The target is a DUF2283 domain-containing protein from Micrococcales.

Target sequence: MSVPHVAIDTEADAAYVYLVPEIEDDEAAQSLVVEVPGGEITIDLDEEGRVLGFEIVGAAALLRPETLEDAEDVTD

Starting antibody Fv, with heavy (HC) and light (LC) chains each numbered sequentially: VH: QVQLQESGPGLVEPSGTLSLTCAVSGGSMNIFDYLTWVRQTPGTGLEWIGEISYRGITNYNPSLKSRVTISVDKSKNQFSLKLSSVIAADTAAYYCAREKSPRYTISYWGQGTLVTVSS VL: DIQMTQSPSSLSASVGDRVSITCRASQNINNYLNWYQQKPGKAPKLLINAGTNLQSGVPSRVSGSGSGTDFTLTISSLQSEDFATYYCQQYKNYPHTFGQGTKVEIK

The two are predicted to dock like this:
Amino acid sequence: MSVPHVAIDTEADAAYVYLVPEIEDDEAAQSLVVEVPGGEITIDLDEEGRVLGFEIVGAAALLRPETLEDAEDVTD
Amino acid sequence: QVQLQESGPGLVEPSGTLSLTCAVSGGSMNIFDYLTWVRQTPGTGLEWIGEISYRGITNYNPSLKSRVTISVDKSKNQFSLKLSSVIAADTAAYYCAREKSPRYTISYWGQGTLVTVSS
Amino acid sequence: DIQMTQSPSSLSASVGDRVSITCRASQNINNYLNWYQQKPGKAPKLLINAGTNLQSGVPSRVSGSGSGTDFTLTISSLQSEDFATYYCQQYKNYPHTFGQGTKVEIK
Repeated sequence: MSVPHVAIDTEADAAYVYLVPEIEDDEAAQSLVVEVPGGEITIDLDEEGRVLGFEIVGAAALLRPETLEDAEDVTD
Repeated sequence: QVQLQESGPGLVEPSGTLSLTCAVSGGSMNIFDYLTWVRQTPGTGLEWIGEISYRGITNYNPSLKSRVTISVDKSKNQFSLKLSSVIAADTAAYYCAREKSPRYTISYWGQGTLVTVSS
Repeated sequence: DIQMTQSPSSLSASVGDRVSITCRASQNINNYLNWYQQKPGKAPKLLINAGTNLQSGVPSRVSGSGSGTDFTLTISSLQSEDFATYYCQQYKNYPHTFGQGTKVEIK
């Protein structure tokens, strides 16, 4: 999977921006949550403090339509 | 249809470790799944135990944090609960649940399993 | 922890009655509140998320209102399948906490 890669779940109204091709079971060591109007953005870091990706809750409000249209839809 | 099934010993000795597995079938977990344990006793109601994201980040109820571990095994499509140093008050019905994203809406629940700490 | 207090603890009602259940949070939770229904021997079932959003398959006689600290679940014309215990849950802050429940019994 080429990066950056965006996945979206429309039922959850959430998107994930991968900066690595895949996140392994124990790879995320820390998450930092930033509240914004309309939702939240969570920054996932590995053990060395490098960014693995971002979770965006409130995706419909926080992401431009172009970004949402290009995202991989993983809704069940 | 996504289905959740709890399994594990229904009887645990005092000071022992309660260990449960939740198997997810009828679909796979993805990056947006949060896997949650909730317990319920007659008279005390529902208590949120904690959650684990598909990414492996955990959040535990502070009242249980020193004794609880929640883990995920993506290859088996399962997650687990371990609660150490159990006492009679830990006797409860234990539910696993699948929720989506930090909005924390629990939309899929297992049937629950009763765990008794012997008195 | 945010404490969730439900009122009443129980109520008796007849088919066709309008019933209301309140849930009060110990601090502002915006609209981050769910309502669940639970019948004996079953897992809770989500009825309403975000204070007001009715879940698919839930009859329109069920509604939620409120924001901030005071929330209400209303069943406008009680049916036999509505006799159950109802719980609110906040998810604004960890730990997520539930109200103590409201048992709705047949009169």

However plausible they may seem, the structures and binding effects described here were computed, not measured.

Round 1 introduced HC p.Phe32Arg, which was expected to reduce affinity sharply. In the template, the best design so far, HC Phe32 lay against target Ala7, Ile8, Asp9, Ala14, Ala15, Tyr16 and Val74. The variant could not be placed reliably on the target. A long, charged side chain probably suited this mostly nonpolar patch poorly, even with an aspartate nearby.

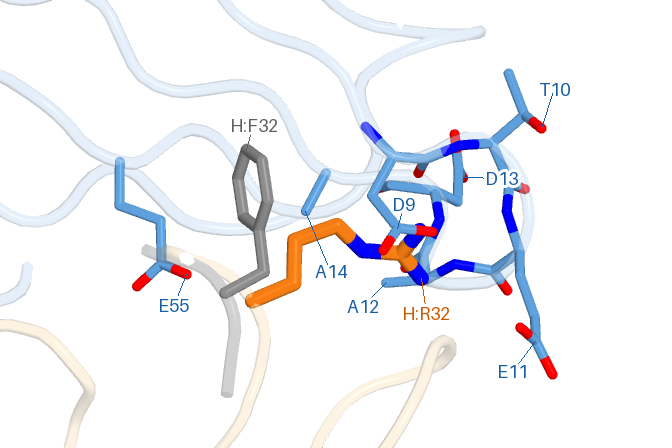
HC p.Phe32Arg overlaid on the template's pose near target Asp9, Ala14 and Glu55, with the old side chain gray, the new one orange and target residues blue. The close-ups each come from a single predicted structure, whose polar contacts are dashed; the text counts only contacts that most of the models share.

In round 2, HC p.Arg55Gly weakened the modelled interaction. The CDR-H2 arginine had rested on target Tyr16 and formed salt bridges with target Asp44 and Glu55. Glycine offered only backbone hydrogen bonds to target Glu27 and Ala28, which apparently could not replace the charge pairing and packing.

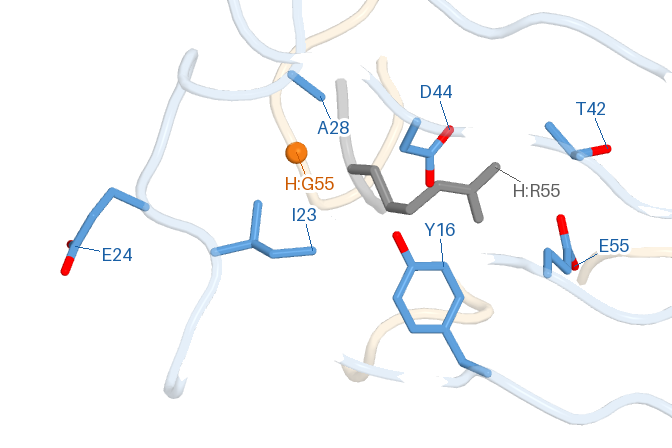
HC p.Arg55Gly with target Tyr16, Ala28, Asp44 and Glu55.

HC p.Phe32Tyr, in round 3, was strongly disfavored by the calculation. The phenylalanine's contacts gave way to an uncertain binding mode. Tyrosine adds only a hydroxyl, so the site may have had little room for extra length or a buried polar group.

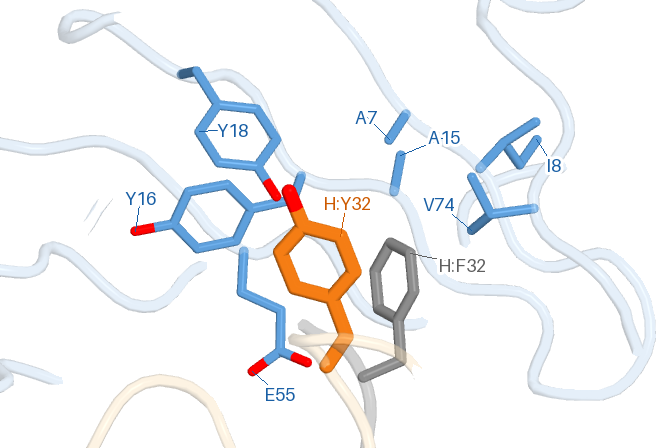
HC p.Phe32Tyr overlaid on the template's pose, with target Ala7, Ile8, Tyr16 and Val74.

Round 4 tried HC p.Phe32Leu, and the modelled interaction got stronger. Leucine kept the contacts with target Asp9, Ala14, Ala15 and Tyr16, gave up Ala7, Ile8 and Val74, and reached Glu55. HC Arg55 also settled against target Glu55. A smaller hydrophobic side chain seemed to fit better, despite touching less of the target. This variant became the template.

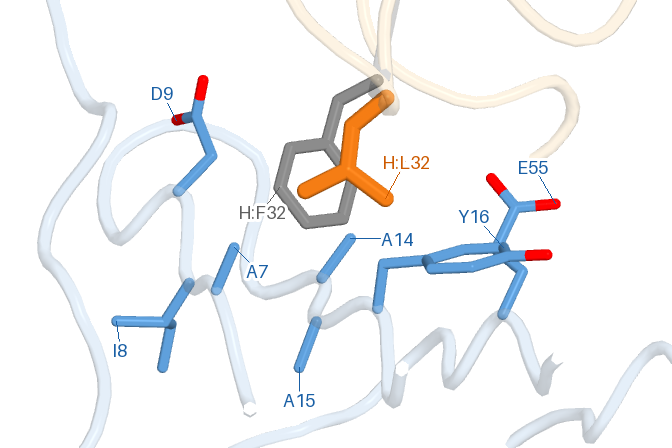
HC p.Phe32Leu among target Asp9, Ala14, Ala15, Tyr16 and Glu55.

Round 5 paired HC p.Asp33Asn with LC p.Lys92Arg, and together they were expected to enhance affinity. Neither position touched the target consistently, before or after. Nearby, HC Pro102 gained contact with target Glu55 as HC Leu32 lost it. Removing a negative charge may have helped against this acidic target, but the contacts did not explain the gain, and neither edit was tested alone. Both were carried forward.

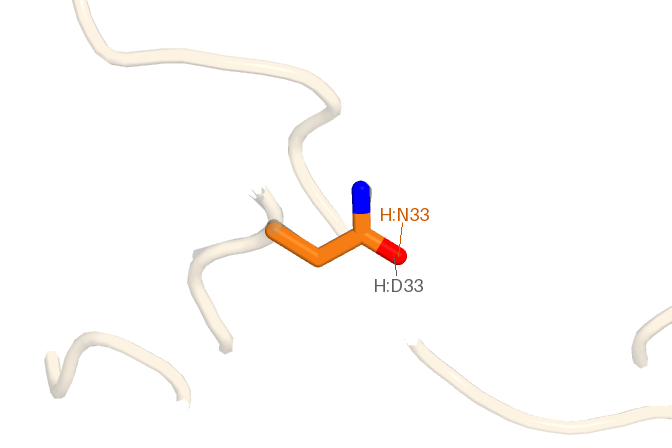
HC p.Asp33Asn, with no target residue close enough to be drawn.

The calculation favored HC p.Pro102Arg in round 6. The CDR-H3 proline had leaned on target Glu55 and Val57. Arginine lay along target Val33 and Glu55 and formed a salt bridge with Glu40. Its long aliphatic stem and positive tip plausibly matched this mix of nonpolar and acidic side chains, and it joined the template.

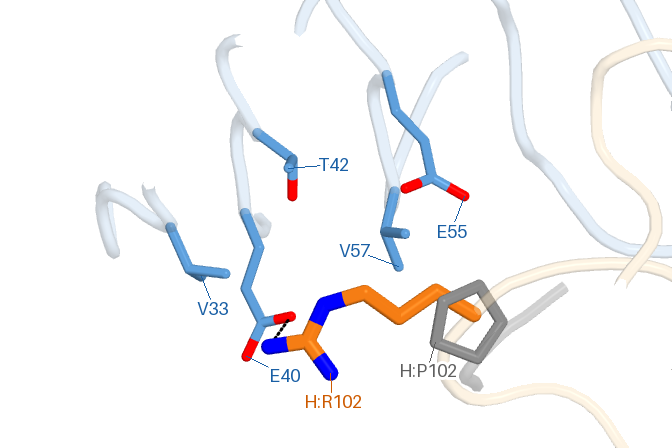
HC p.Pro102Arg with target Val33, Glu40, Glu55 and Val57.

In round 7, HC p.Ile31Lys and HC p.Gly56Lys made the modelled interaction much weaker. HC Lys31 retained isoleucine's contacts with target Tyr16 and Tyr18 and added a salt bridge to Asp25. HC Lys56 paired with target Glu27, where glycine had only grazed Asp26 and Ala28. However, HC Asn30, Leu32 and Tyr34 lost packing against target Val74, Asp9 and Glu55, respectively. The new charge pairs may have come at the expense of the CDR-H1 fit, though neither lysine could be singled out.

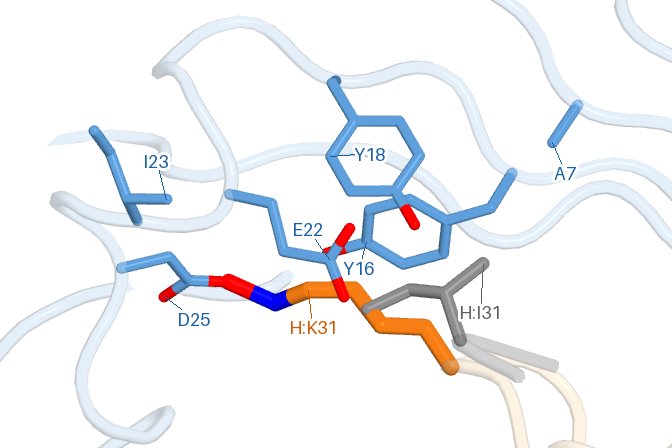
HC p.Ile31Lys with target Tyr16, Tyr18 and Asp25.

Round 8 combined HC p.Lys100Val and HC p.Arg102Ser, which were expected to reduce affinity. HC Lys100 had formed salt bridges with target Asp9, Glu11 and Asp76, whereas valine only brushed Asp9 and Ala12. HC Ser102 made a backbone hydrogen bond to target Glu55 but lacked arginine's contacts with Val33 and Glu40. Both edits removed positive charge, and this round could not separate their effects.

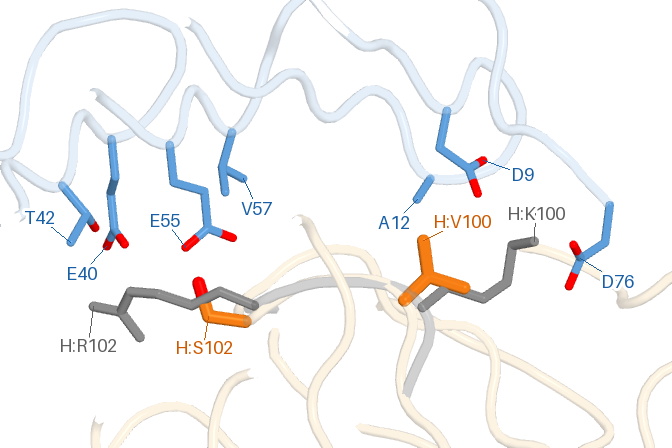
HC p.Lys100Val and HC p.Arg102Ser with target Asp9, Glu40, Glu55 and Asp76.

Round 9 restored starting residues through HC p.Leu32Phe and HC p.Arg102Pro, a pair the calculation strongly disfavored. Phenylalanine regained target Ala7, Ile8 and Val74, but proline made only glancing contact with Glu40 and Glu55, and the salt bridge disappeared. The result agreed with the separate gains in rounds 4 and 6.

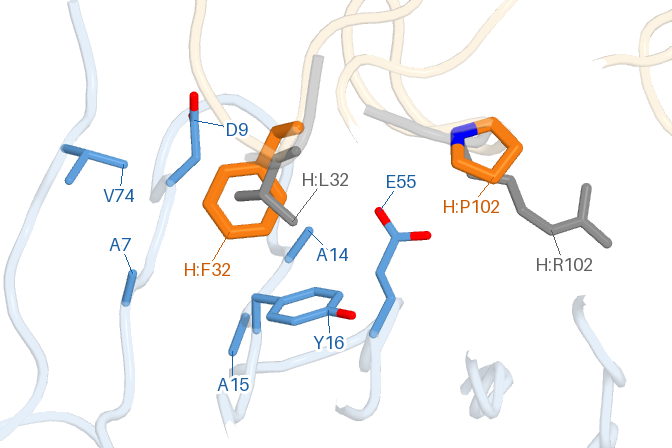
HC p.Leu32Phe and HC p.Arg102Pro with target Ala7, Tyr16, Glu55 and Val74.

With HC p.Leu32Phe and HC p.Tyr104Arg in round 10, the modelled interaction was about unchanged. Phenylalanine again spread over its wider patch. HC Tyr104 had rested on target Glu11 and Ala12, while arginine found no lasting partner, and LC Tyr32 gained a hydrogen bond to target Glu40. Opposing effects may have cancelled. The template stayed as it was.

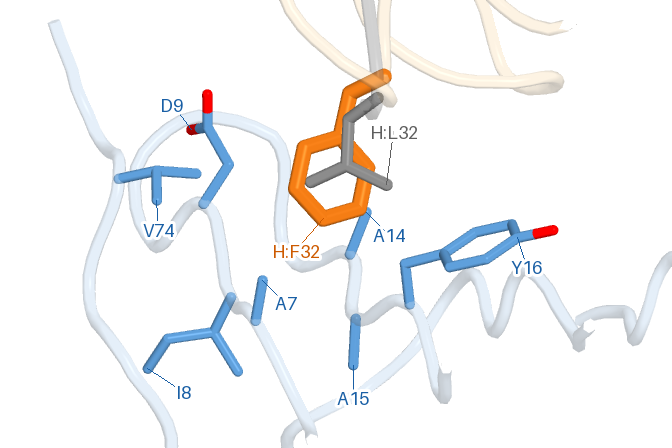
HC p.Leu32Phe with target Ala7, Ile8, Tyr16 and Val74.

Round 11 tested HC p.Lys100Val alone, and the calculation was essentially indifferent. The salt bridges to target Asp9, Glu11 and Asp76 vanished, while LC Arg92 gained one with target Glu35. That may have compensated, or the lysine's pairings may have been worth little, as is common when charges remain exposed to water. The edit was not kept, but it pointed to HC p.Arg102Ser as the likelier cause of the loss in round 8.

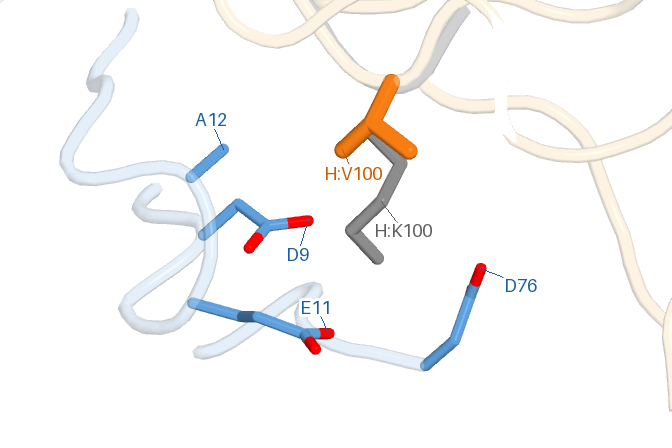
HC p.Lys100Val with target Asp9, Glu11, Ala12 and Asp76.

HC p.Tyr34Leu, in round 12, was expected to leave affinity much the same. Tyrosine had touched and hydrogen-bonded to target Glu55, while leucine made no persistent contact. HC Arg102 picked up a salt bridge to that glutamate and a hydrogen bond to target Thr42, perhaps making up the difference. The template retained tyrosine.

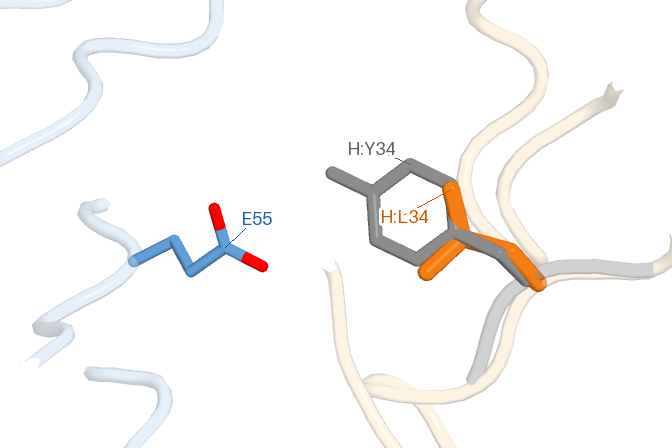
HC p.Tyr34Leu beside target Glu55.

In round 13, HC p.Leu32Phe by itself was disfavored. The ring recovered target Ala7, Ile8 and Val74, but HC Tyr34 lost both its hydrogen bond and its packing with target Glu55. The larger residue may have shifted how the loop sat. By comparison, HC p.Tyr104Arg appeared to have offset this cost in round 10, possibly through overall charge, since it made no stable contact.

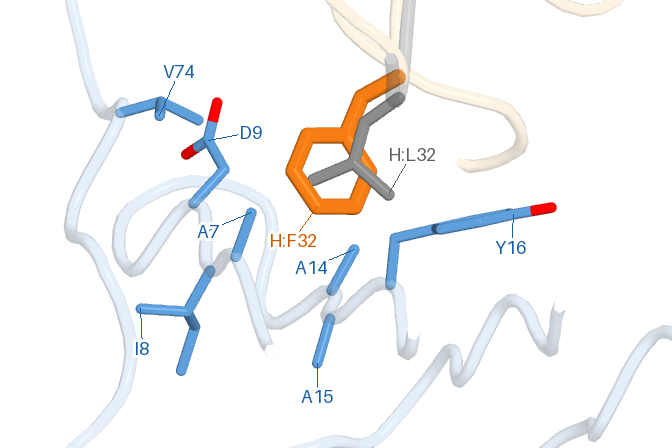
HC p.Leu32Phe with target Ala7, Asp9, Tyr16 and Val74.

Round 14 brought HC p.Lys100Trp together with HC p.Arg103Glu, and the modelled interaction became far weaker. Tryptophan lay against target Glu11 and Ala12 in place of lysine's salt bridges. HC Glu103 still touched target Val57 but lost arginine's pairing with Glu40. Since valine had been tolerated at HC position 100, charge reversal beside an acidic residue was a plausible cause, although tryptophan's bulk could also have contributed.

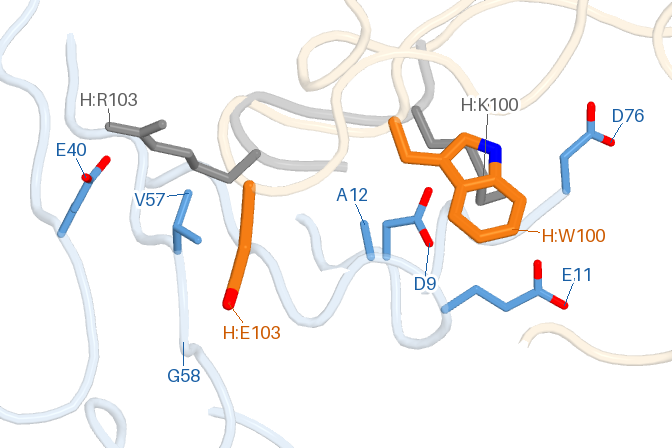
HC p.Lys100Trp and HC p.Arg103Glu with target Glu11, Ala12, Glu40 and Val57.

HC p.Arg55Trp was expected to reduce affinity in round 15. Tryptophan packed against target Tyr16, Tyr18, Ile23 and Ala28 and hydrogen-bonded to Tyr16 and Asp44, but arginine's salt bridges to Asp44 and Glu55 were gone. With both a tiny and a large neutral residue falling short, positive charge seemed to be what this position needed.

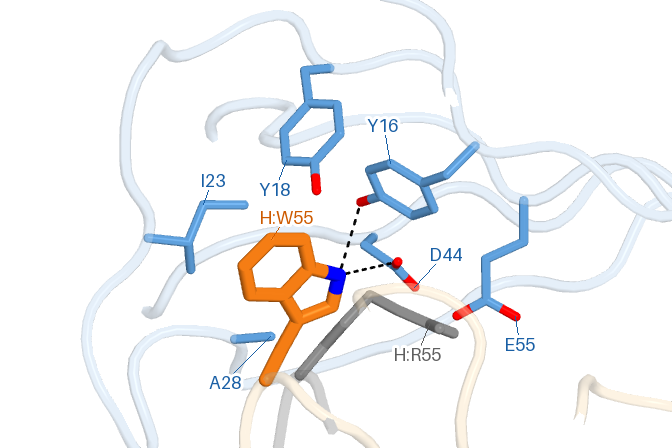
HC p.Arg55Trp with target Tyr16, Tyr18, Ile23, Asp44 and Glu55.

Round 16 joined HC p.Ile31Val to HC p.Glu99Gly, and the modelled interaction strengthened. Valine preserved the contacts with target Tyr16 and Tyr18, and HC position 99 had no regular partner in either form. HC Leu32 regained target Glu55, while HC Arg55 reached target Ile23 and packed less against Asp44. A trimmer side chain, one less negative charge or a more flexible CDR-H3 could each have helped. The edits entered the template together, their shares unresolved.

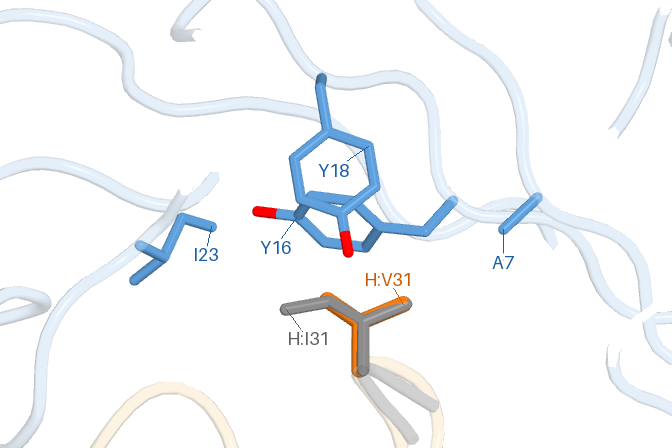
HC p.Ile31Val with target Tyr16, Tyr18 and Ile23.

Round 17 applied HC p.Lys100Val and HC p.Arg102Ser to this new template, and the calculation disfavored them. Valine touched target Asp9 and Ala12 without lysine's salt bridges. Serine kept the backbone hydrogen bond to target Glu55 but lost Val33 and Glu40, and HC Arg55 no longer packed against target Glu55. Read alongside round 11, this again suggested that HC Arg102 mattered more than HC Lys100.

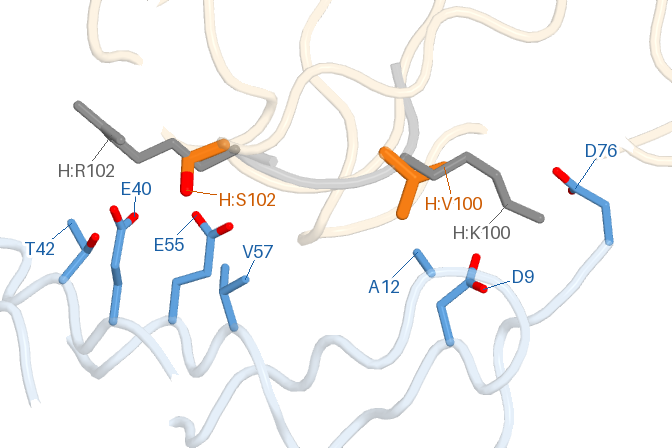
HC p.Lys100Val and HC p.Arg102Ser with target Asp9, Ala12, Glu40 and Glu55.

The best design was the template from round 16, predicted to bind far more strongly than the start and modelled with a confident interface. It carried HC p.Ile31Val, p.Phe32Leu, p.Asp33Asn, p.Glu99Gly and p.Pro102Arg, together with LC p.Lys92Arg.

Final sequence: VH: QVQLQESGPGLVEPSGTLSLTCAVSGGSMNVLNYLTWVRQTPGTGLEWIGEISYRGITNYNPSLKSRVTISVDKSKNQFSLKLSSVIAADTAAYYCARGKSRRYTISYWGQGTLVTVSS VL: DIQMTQSPSSLSASVGDRVSITCRASQNINNYLNWYQQKPGKAPKLLINAGTNLQSGVPSRVSGSGSGTDFTLTISSLQSEDFATYYCQQYRNYPHTFGQGTKVEIK

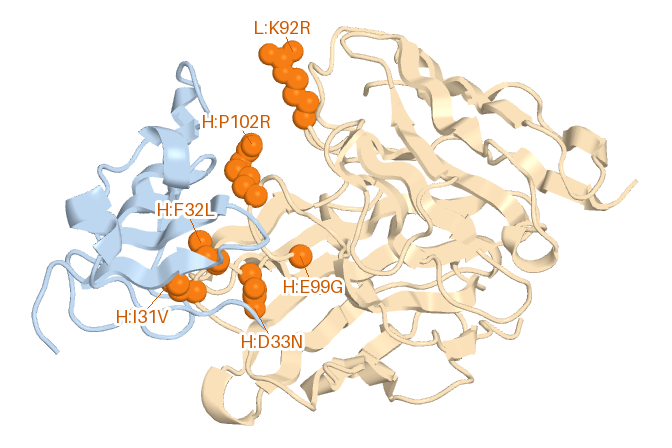
The final complex, with the target pale blue, the binder pale orange and side chains that differ from the start shown as orange spheres.

Overall, the predictions favored a compact hydrophobic center flanked by well-placed positive charge. HC position 32 did best with leucine against target Ala14, Ala15 and Tyr16, beside valine or isoleucine at HC position 31 on target Tyr16 and Tyr18. Arginine was preferred at HC position 55, facing target Asp44 and Glu55, and at HC position 102, facing target Val33 and Glu40. Keeping HC Arg103 near target Glu40 and removing acidic residues at HC positions 33 and 99 were also favored, though only on evidence from paired edits. HC Lys100 and Tyr34 could each be replaced by an aliphatic residue at little predicted cost.

The calculations argued against arginine or tyrosine at HC position 32, and less strongly against phenylalanine. They also discouraged neutral replacements for HC Arg55 or Arg102, and the combination of tryptophan and glutamate at HC positions 100 and 103. Even on this acidic target, positive charge needed the right location: adding lysines at HC positions 31 and 56 together made new salt bridges yet greatly weakened the modelled interaction.